Shaping a nanobody against a helical face of a DUF2508 protein

A phenylalanine, touched by every complementarity-determining region (CDR) of the starting nanobody, marks a helical site on the DUF2508 domain-containing protein from Peribacillus. Other aromatic side chains, lysines, arginines and a glutamate surround it. All structures and binding effects described here are computed rather than measured, and may be mistaken.

Target sequence: MFFRKKKRLRNEFNEALIEELEQLKRNWHNQKSLLEKSVDPSEEVIAQARLAEVKYFYLFREVKRRNVHIQR

Starting binder sequence: EVQLVESGGGLVQPGGSLRLSCTTSTSTSGITYRGWYRQAPGKQRELVASIFSLGVTEYADSMKGRFTISRDNARNTVFLEMNNLTTEDTAVYYCNALIEPSGGELEDYWGQGTQVTVSS

Co-folded model of the target and the binder:
């Protein structure tokens, strides 16, 4: 029972992280679409797409680590 | 449904080399990340090397220069080339993939692992 209430406070924190994760996911998809539609993409376009992918991945891993640690 | 199959492990002498392979059971266009992890007895699983769908690679600091991650997308395969192996590299090596189905959440997949043993 108390684990559910503690998890409620941590769930609010996790919901904020999930919201940020969804923002990074949308940005990554947007950058991938821009890259795919480019005829001759600049190094900057390529770098931004790569950056967006890595940022999304690292936040995903951080969210996953926190959820596993919190849910023991 | 998605399965990762590792191969290429085995027994090797110190200073030797091995090449690990990990093949996805089906072709997926949603693979965003593939990585190699390892776990020695009594230790936590640790990152070895990563390759992202857009080509970024990363290595754990201790593996840099000895290990190389690469891929062959036509064969749905990622490789880990391991050189100058020592007994401290003895571990089970796991393939990991993150796959985003169309419109879905990112899904995390692991292989069953392949044993690498470095012993004289």
């Amino acid at each position: 029972m108390f684990f559910r209430k503690k998890k409620r406070l941590r769930n609010e924190f996790n919901e904020a992280l999930i919201e940020e994760l969804e923002q990074l996911k949308r940005n990554w998809h947007n950058q991938k679409s821009l890259l795919e539609k480019s005829v001759d993409p600049s190094e900057e376009v390529i770098a931004q797409a790569r950056l967006a992918e890595v940022k999304y991945f690292y936040l995903f891993r951080e969210v996953k680590r926190r959820n596993v640690h919190i849910q023991r | 449904e998605v399965q990762l199959v590792e191969s290429g492990g085995g027994l090797v002498q110190p200073g030797g080399s091995l090449r690990l392979s990990c093949t996805t059971s089906t072709s997926t266009s949603g693979i965003t990340y593939r990585g190699w992890y390892r776990q020695a007895p009594g230790k936590q699983r640790e990152l070895v090397a990563s390759i992202f769908s857009l080509g970024v690679t990363e290595y754990a600091d201790s593996m840099k220069g000895r290990f190389t991650i690469s891929r062959d997308n036509a064969r749905n395969t990622v490789f880990l080339e391991m050189n100058n192996l020592t007994t401290e590299d003895t571990a089970v090596y796991y393939c990991n993939a993150l796959i985003e189905p169309s419109g879905g959440e990112l899904e995390d997949y692991w292989g069953q692992g392949t044993q690498v043993t470095v012993s004289s």

That central residue is target Phe57. Each trial edits the baseline, the best binder so far, with residues numbered sequentially along each chain rather than by an antibody scheme.

Trial 1 combines E58D, L98I and L106I. Binder Glu58 packs against and hydrogen-bonds to target Tyr58, Leu98 covers target Phe57 and Phe60, and Leu106 covers target Tyr56 and Phe60. Predicted binding after these edits is worse than that of the baseline. Both isoleucines keep the leucines' partners, but Asp58 retains only the hydrogen bond, and binder Gly104 loses its backbone bond to target Lys25. Either loss may contribute.

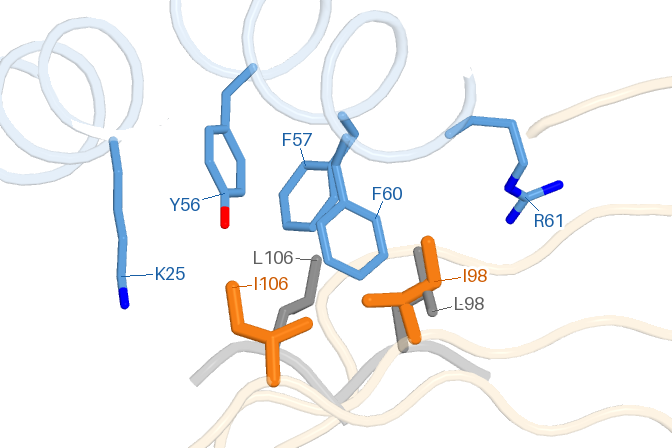
L106I and L98I are shown with old side chains in gray, new ones in orange, and target Tyr56, Phe57 and Phe60 in blue. Each close-up shows one of several predicted models, with close polar atoms joined by dashes; some don't hold up in repeat predictions, and the text doesn't count them.

Trial 2 makes L54A, V56A and E58I in CDR2. Binder Leu54 lies against target Ala49, Arg50 and Glu53, Val56 against target Arg50 and Val54, and Glu58 against target Tyr58. The edits are predicted to render the binder far less potent at binding. No reliable pose emerges, plausibly because the alanines remove packing surface while isoleucine removes a hydrogen-bonding group.

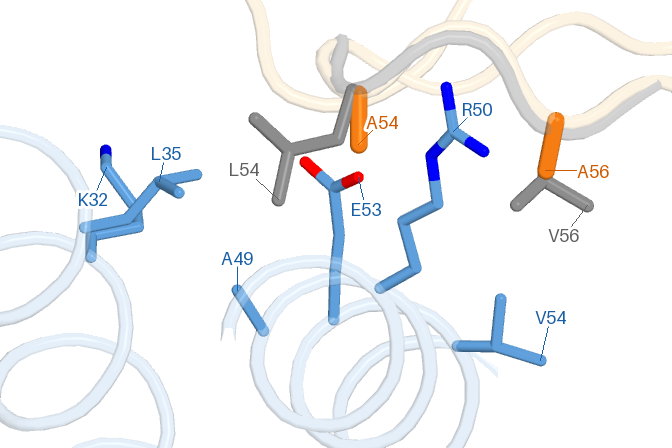
L54A and V56A are overlaid on the baseline pose beside target Ala49, Arg50, Glu53 and Val54.

Trial 3 pairs F52A with S53A. Binder Phe52 rests on target Glu53, Val54 and Phe57, and Ser53 hydrogen-bonds to that glutamate through backbone and side chain. Modeling suggests that the binder loses affinity. Its placement becomes uncertain, perhaps for want of the ring, although the two edits cannot be separated.

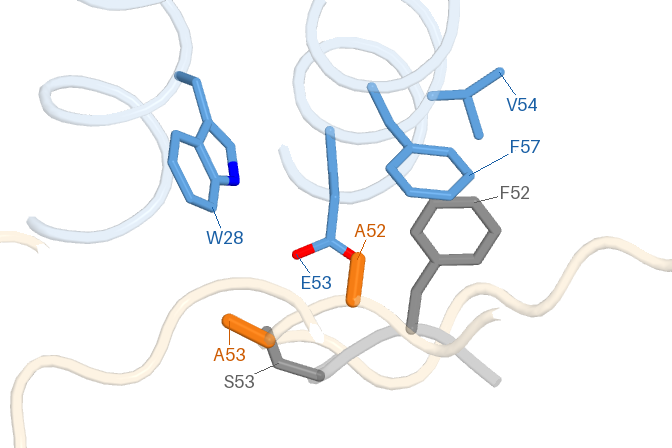
F52A and S53A appear with target Trp28, Glu53, Val54 and Phe57.

Trial 4 introduces T32I, Y33W and L54Y. In CDR1, Thr32 touches target Trp28 and Tyr33 touches target Phe57, while binder Leu54 occupies the patch around target Arg50. Computed binding is far worse than that of the baseline. The complex cannot be placed with confidence, and the larger side chains may crowd the helical surface.

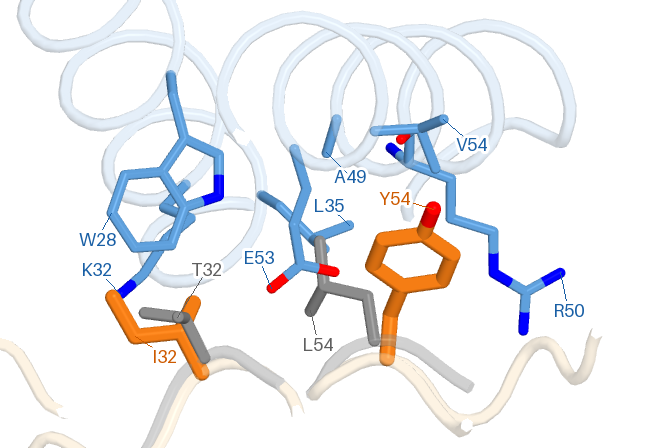
L54Y and T32I are overlaid on the baseline pose near target Trp28, Arg50 and Glu53.

Trial 5 makes T32D alone, replacing the threonine that touches target Trp28. The edit is expected to make the binder more potent at binding, and it joins the baseline. Asp32 has no persistent partner, binder Leu54 now reaches target Trp28, and the backbone bond to target Lys25 disappears. These contacts do not explain the gain, though a negative charge may suit a site rich in basic residues.

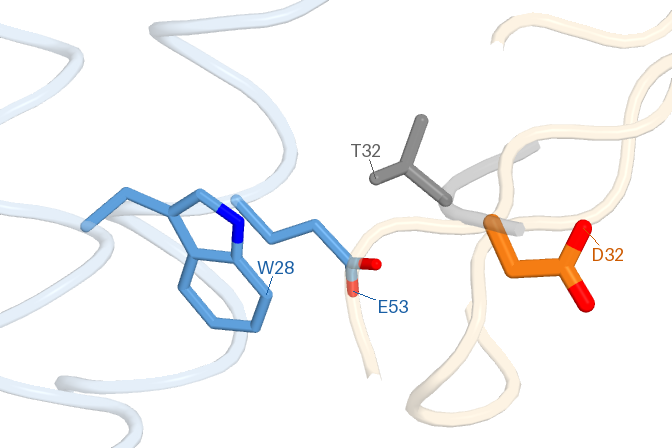
T32D is shown beside target Trp28 and Glu53.

Trial 6 applies S53Y to the serine that hydrogen-bonds to target Glu53. Modeling suggests a loss of affinity. The tyrosine packs against target Trp28 and Lys32 but keeps only the backbone bond to the glutamate, and binder Leu54 loses its backbone bond to target Arg50. The ring may gain its contacts by unsettling the loop.

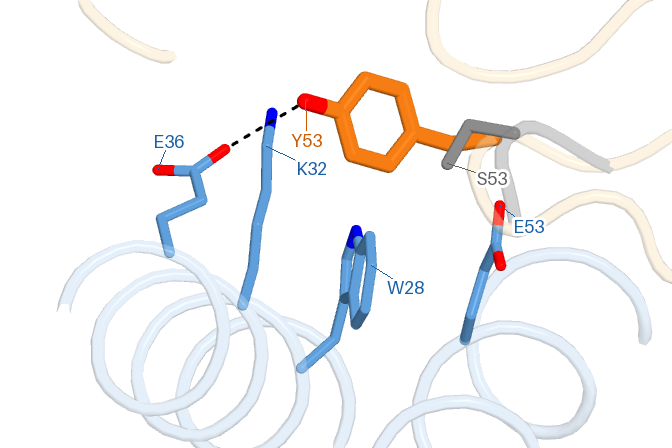
S53Y appears among target Trp28, Lys32, Glu36 and Glu53.

Trial 7 combines F52Y and L106I. In this baseline, binder Phe52 touches target Glu53, Val54, Phe57 and Tyr58, and Leu106 touches target Tyr56, Phe57 and Phe60. Predicted binding is better than that of the baseline, and both edits are kept. Tyr52 preserves most of the packing and adds a hydrogen bond to target Arg61, while Ile106 keeps the same partners. The new hydroxyl is a plausible contributor, but neither edit is tested alone.

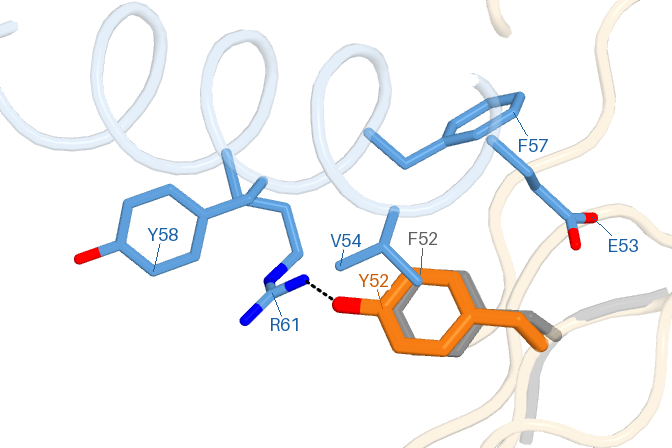
F52Y is shown with target Glu53, Val54, Phe57, Tyr58 and Arg61.

Trial 8 makes R34M, S53N and P101R. Binder Arg34 and Pro101 lack stable contacts, whereas Ser53 bonds to target Glu53. The edits are predicted to render the binder more potent at binding, and all enter the baseline. Met34 and Arg101 also lack stable contacts, and Asn53 only grazes the glutamate. Elsewhere, binder Tyr33 recovers its packing against target Phe57 and binder Glu100 its salt bridge to target Lys25, while binder Tyr37 releases target Arg61. The benefit may be indirect and cannot be assigned to one edit.

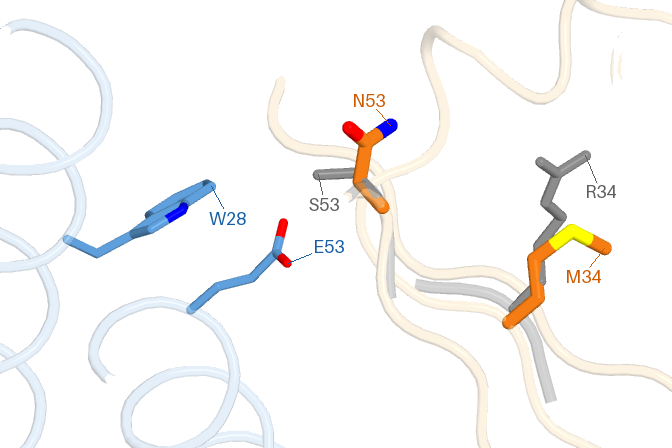
S53N and R34M appear with target Trp28 and Glu53.

Trial 9 introduces S50Y, Y52T and I106Y. Binder Ser50 brushes target Arg61, Tyr52 bonds to that arginine while covering target Glu53, Val54 and Phe57, and Ile106 meets the aromatic cluster of target Tyr56, Phe57 and Phe60. Modeling suggests a large loss of affinity. The pose shifts, with Tyr50 skimming target Val54, Thr52 holding only target Glu53, and Tyr106 extending to target Trp28. Removing a central ring while adding bulk elsewhere probably spoils the fit.

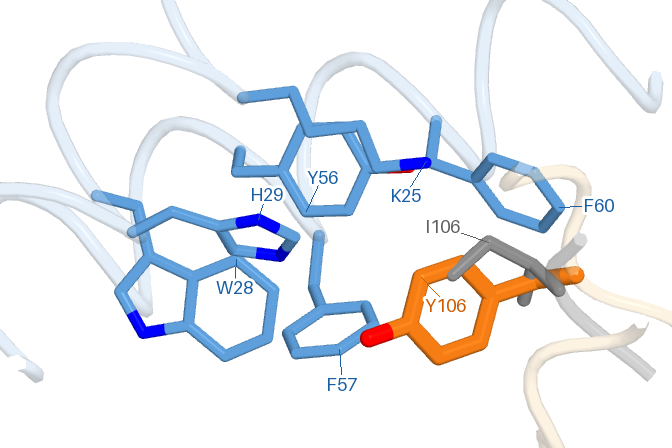
I106Y is shown against target Trp28, Tyr56, Phe57 and Phe60.

Trial 10 makes the reversion D32T. Binder Asp32 now packs against target Trp28 and Phe57, close to the like charge of target Glu53. Predicted binding is worse than that of the baseline. Threonine keeps the packing and removes the repulsion, yet binder Glu100 loses its salt bridge to target Lys25. The preference for aspartate thus holds in a second background, still unexplained by its own contacts.

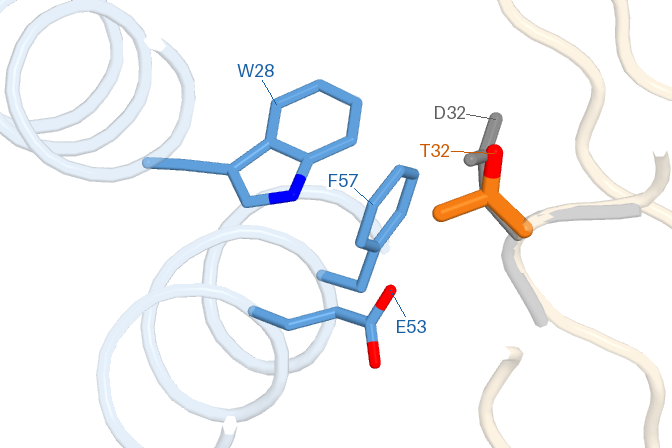
D32T appears beside target Trp28, Glu53 and Phe57.

Trial 11 combines Y52W, L54A and L98Q. Binder Tyr52 and Leu98 both contact target Phe57 and Arg61, and Leu54 spans target Leu35, Ala49, Arg50 and Glu53. The edits are expected to leave the binder far less potent at binding. No dependable pose is found. An oversized ring, a truncated leucine and a polar amide facing aromatic residues could each disrupt packing.

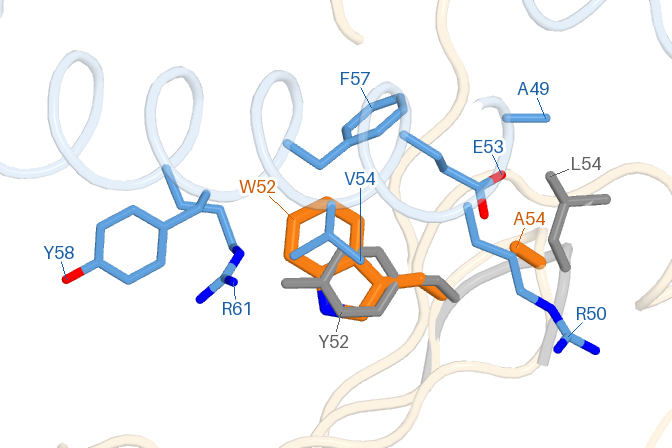
Y52W and L54A are overlaid on the baseline pose with target Arg50, Glu53, Phe57 and Arg61.

Trial 12 pairs V56W with E100S. Binder Val56 touches target Arg50 and Val54, while Glu100 forms salt bridges with target Lys25 and Lys32 and a hydrogen bond with target His29. Modeling suggests that affinity falls sharply. In a shifted pose, Trp56 lies on target Val54 and Phe57, and Ser100 offers only a backbone bond to target Lys25. Lost charge pairing and added bulk are both plausible causes.

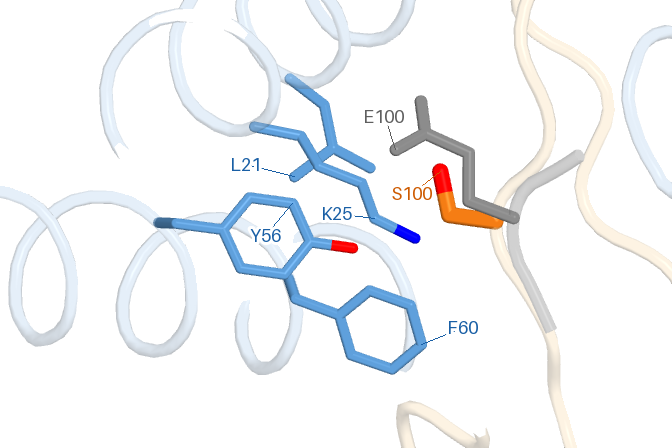
E100S is shown near target Lys25, Tyr56 and Phe60, with the baseline binder overlaid on the variant's pose.

Trial 13 makes N53D, E100D and I106L. Binder Asn53 grazes target Glu53, Glu100 bridges target Lys25 and Lys32, and Ile106 sits on the aromatic cluster. Computed binding is worse than that of the baseline. Leu106 keeps the same partners, and Asp53 pairs with target Lys32 but lies near the negative target Glu53. Asp100 still bonds to target His29 yet bridges neither lysine, suggesting that reach matters as well as charge.

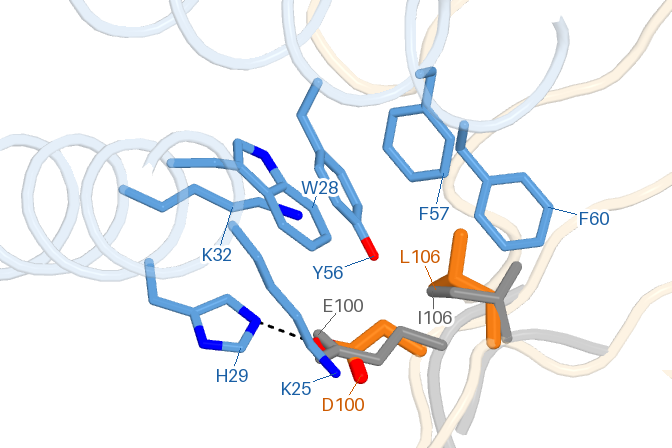
E100D and I106L appear with target Lys25, His29, Lys32, Tyr56 and Phe60.

Trial 14 introduces L54D and I106T. Binder Leu54 supplements its packing with backbone bonds to target Arg50 and Glu53, and Ile106 covers the aromatic cluster. The edits are predicted to render the binder far less potent at binding. It adopts a different pose, with Asp54 pairing with target Arg61 and Thr106 touching target His69. Polar side chains probably suit the original patches poorly.

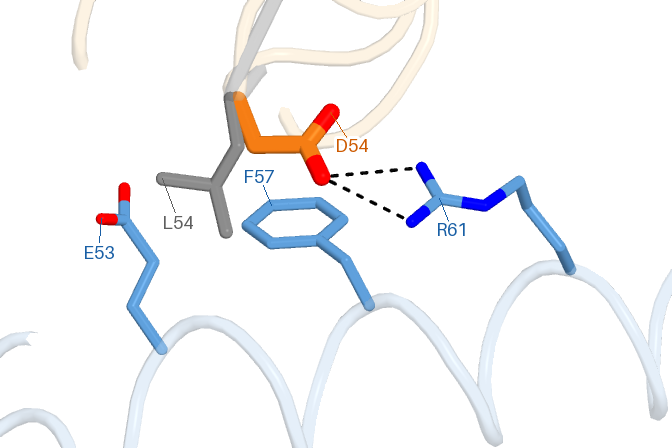
L54D is shown with target Glu53, Phe57 and Arg61, with the baseline binder overlaid on the variant's pose.

Trial 15 combines Y52F and I106F, altering the tyrosine bonded to target Arg61 and the isoleucine on the aromatic cluster. Modeling suggests that the binder loses much of its affinity. Phe52 keeps its packing without the hydrogen bond, although binder Tyr33 and Ser50 now bond to the arginine, and Phe106 spreads to target Trp28. The missing hydroxyl, the added bulk or both may be responsible.

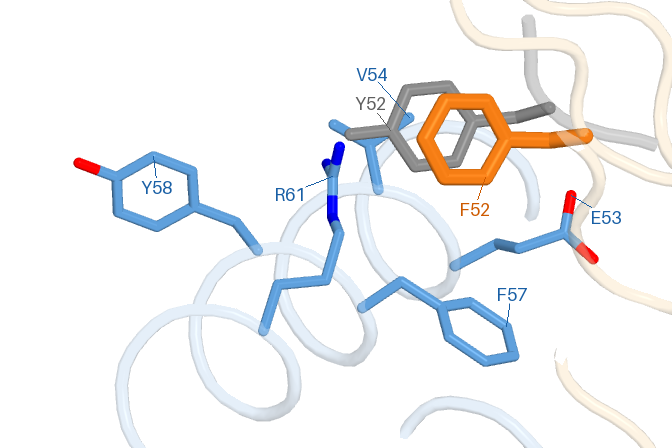
Y52F appears beside target Glu53, Val54, Phe57 and Arg61.

Trial 16 makes D32A, N53S and I106M. Binder Asp32 touches target Trp28 and Phe57, Asn53 brushes target Glu53, and Ile106 rests on the aromatic cluster. Predicted binding is far worse than that of the baseline. Ala32 keeps the packing, Ser53 restores the bonds to the glutamate, and Met106 reaches target Trp28, but binder Tyr33 and Leu98 leave target Arg61 and binder Leu54 leaves target Leu35. The lost charge and the longer methionine may outweigh the restored bonds.

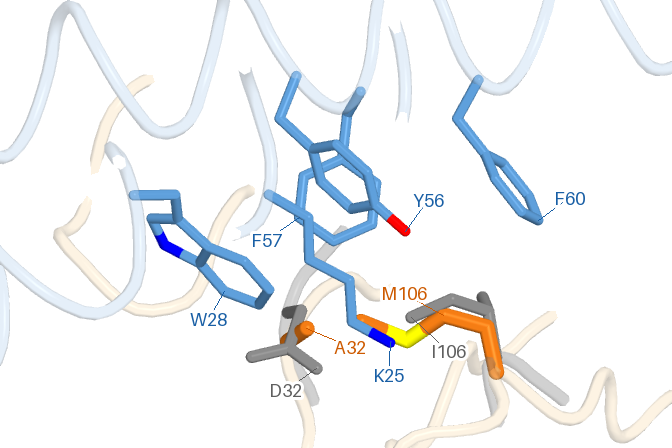
I106M and D32A are shown with target Trp28, Tyr56, Phe57 and Phe60.

The best design overall is that of trial 8, which carries T32D, R34M, F52Y, S53N, P101R and L106I. Its interface is modelled with confidence, and it is predicted to bind far better than the starting nanobody.

Final binder sequence: EVQLVESGGGLVQPGGSLRLSCTTSTSTSGIDYMGWYRQAPGKQRELVASIYNLGVTEYADSMKGRFTISRDNARNTVFLEMNNLTTEDTAVYYCNALIERSGGEIEDYWGQGTQVTVSS

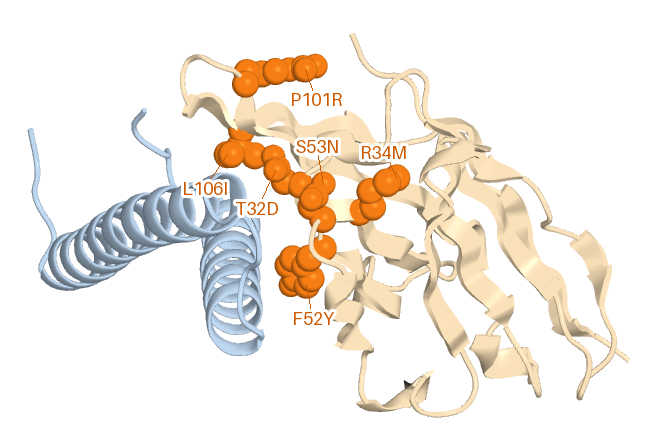
The whole final complex shows the target in pale blue, the binder in pale orange, and side chains that differ from the start as orange spheres.

The predictions favor a binder that surrounds target Phe57 with closely fitted side chains: tyrosines at binder positions 33 and 52, the latter bonding to target Arg61, with leucine at 98 and isoleucine at 106. Binder Leu54 and Val56 extend the nonpolar contact toward target Arg50. Acidic residues suit the rim, where binder Glu100 reaches target Lys25 and Lys32, Glu58 pairs with target Arg61, and the unedited Asp108 pairs with target Lys64. Aspartate at binder position 32 is the only gain isolated by single edits.

The predictions disfavor tyrosine at binder position 53. On the weaker evidence of combined edits, they also disfavor removing or enlarging the ring at 52, replacing the aliphatic residues at 54, 56 and 98, shortening the glutamates at 58 and 100, and placing a polar, aromatic or longer side chain at 106.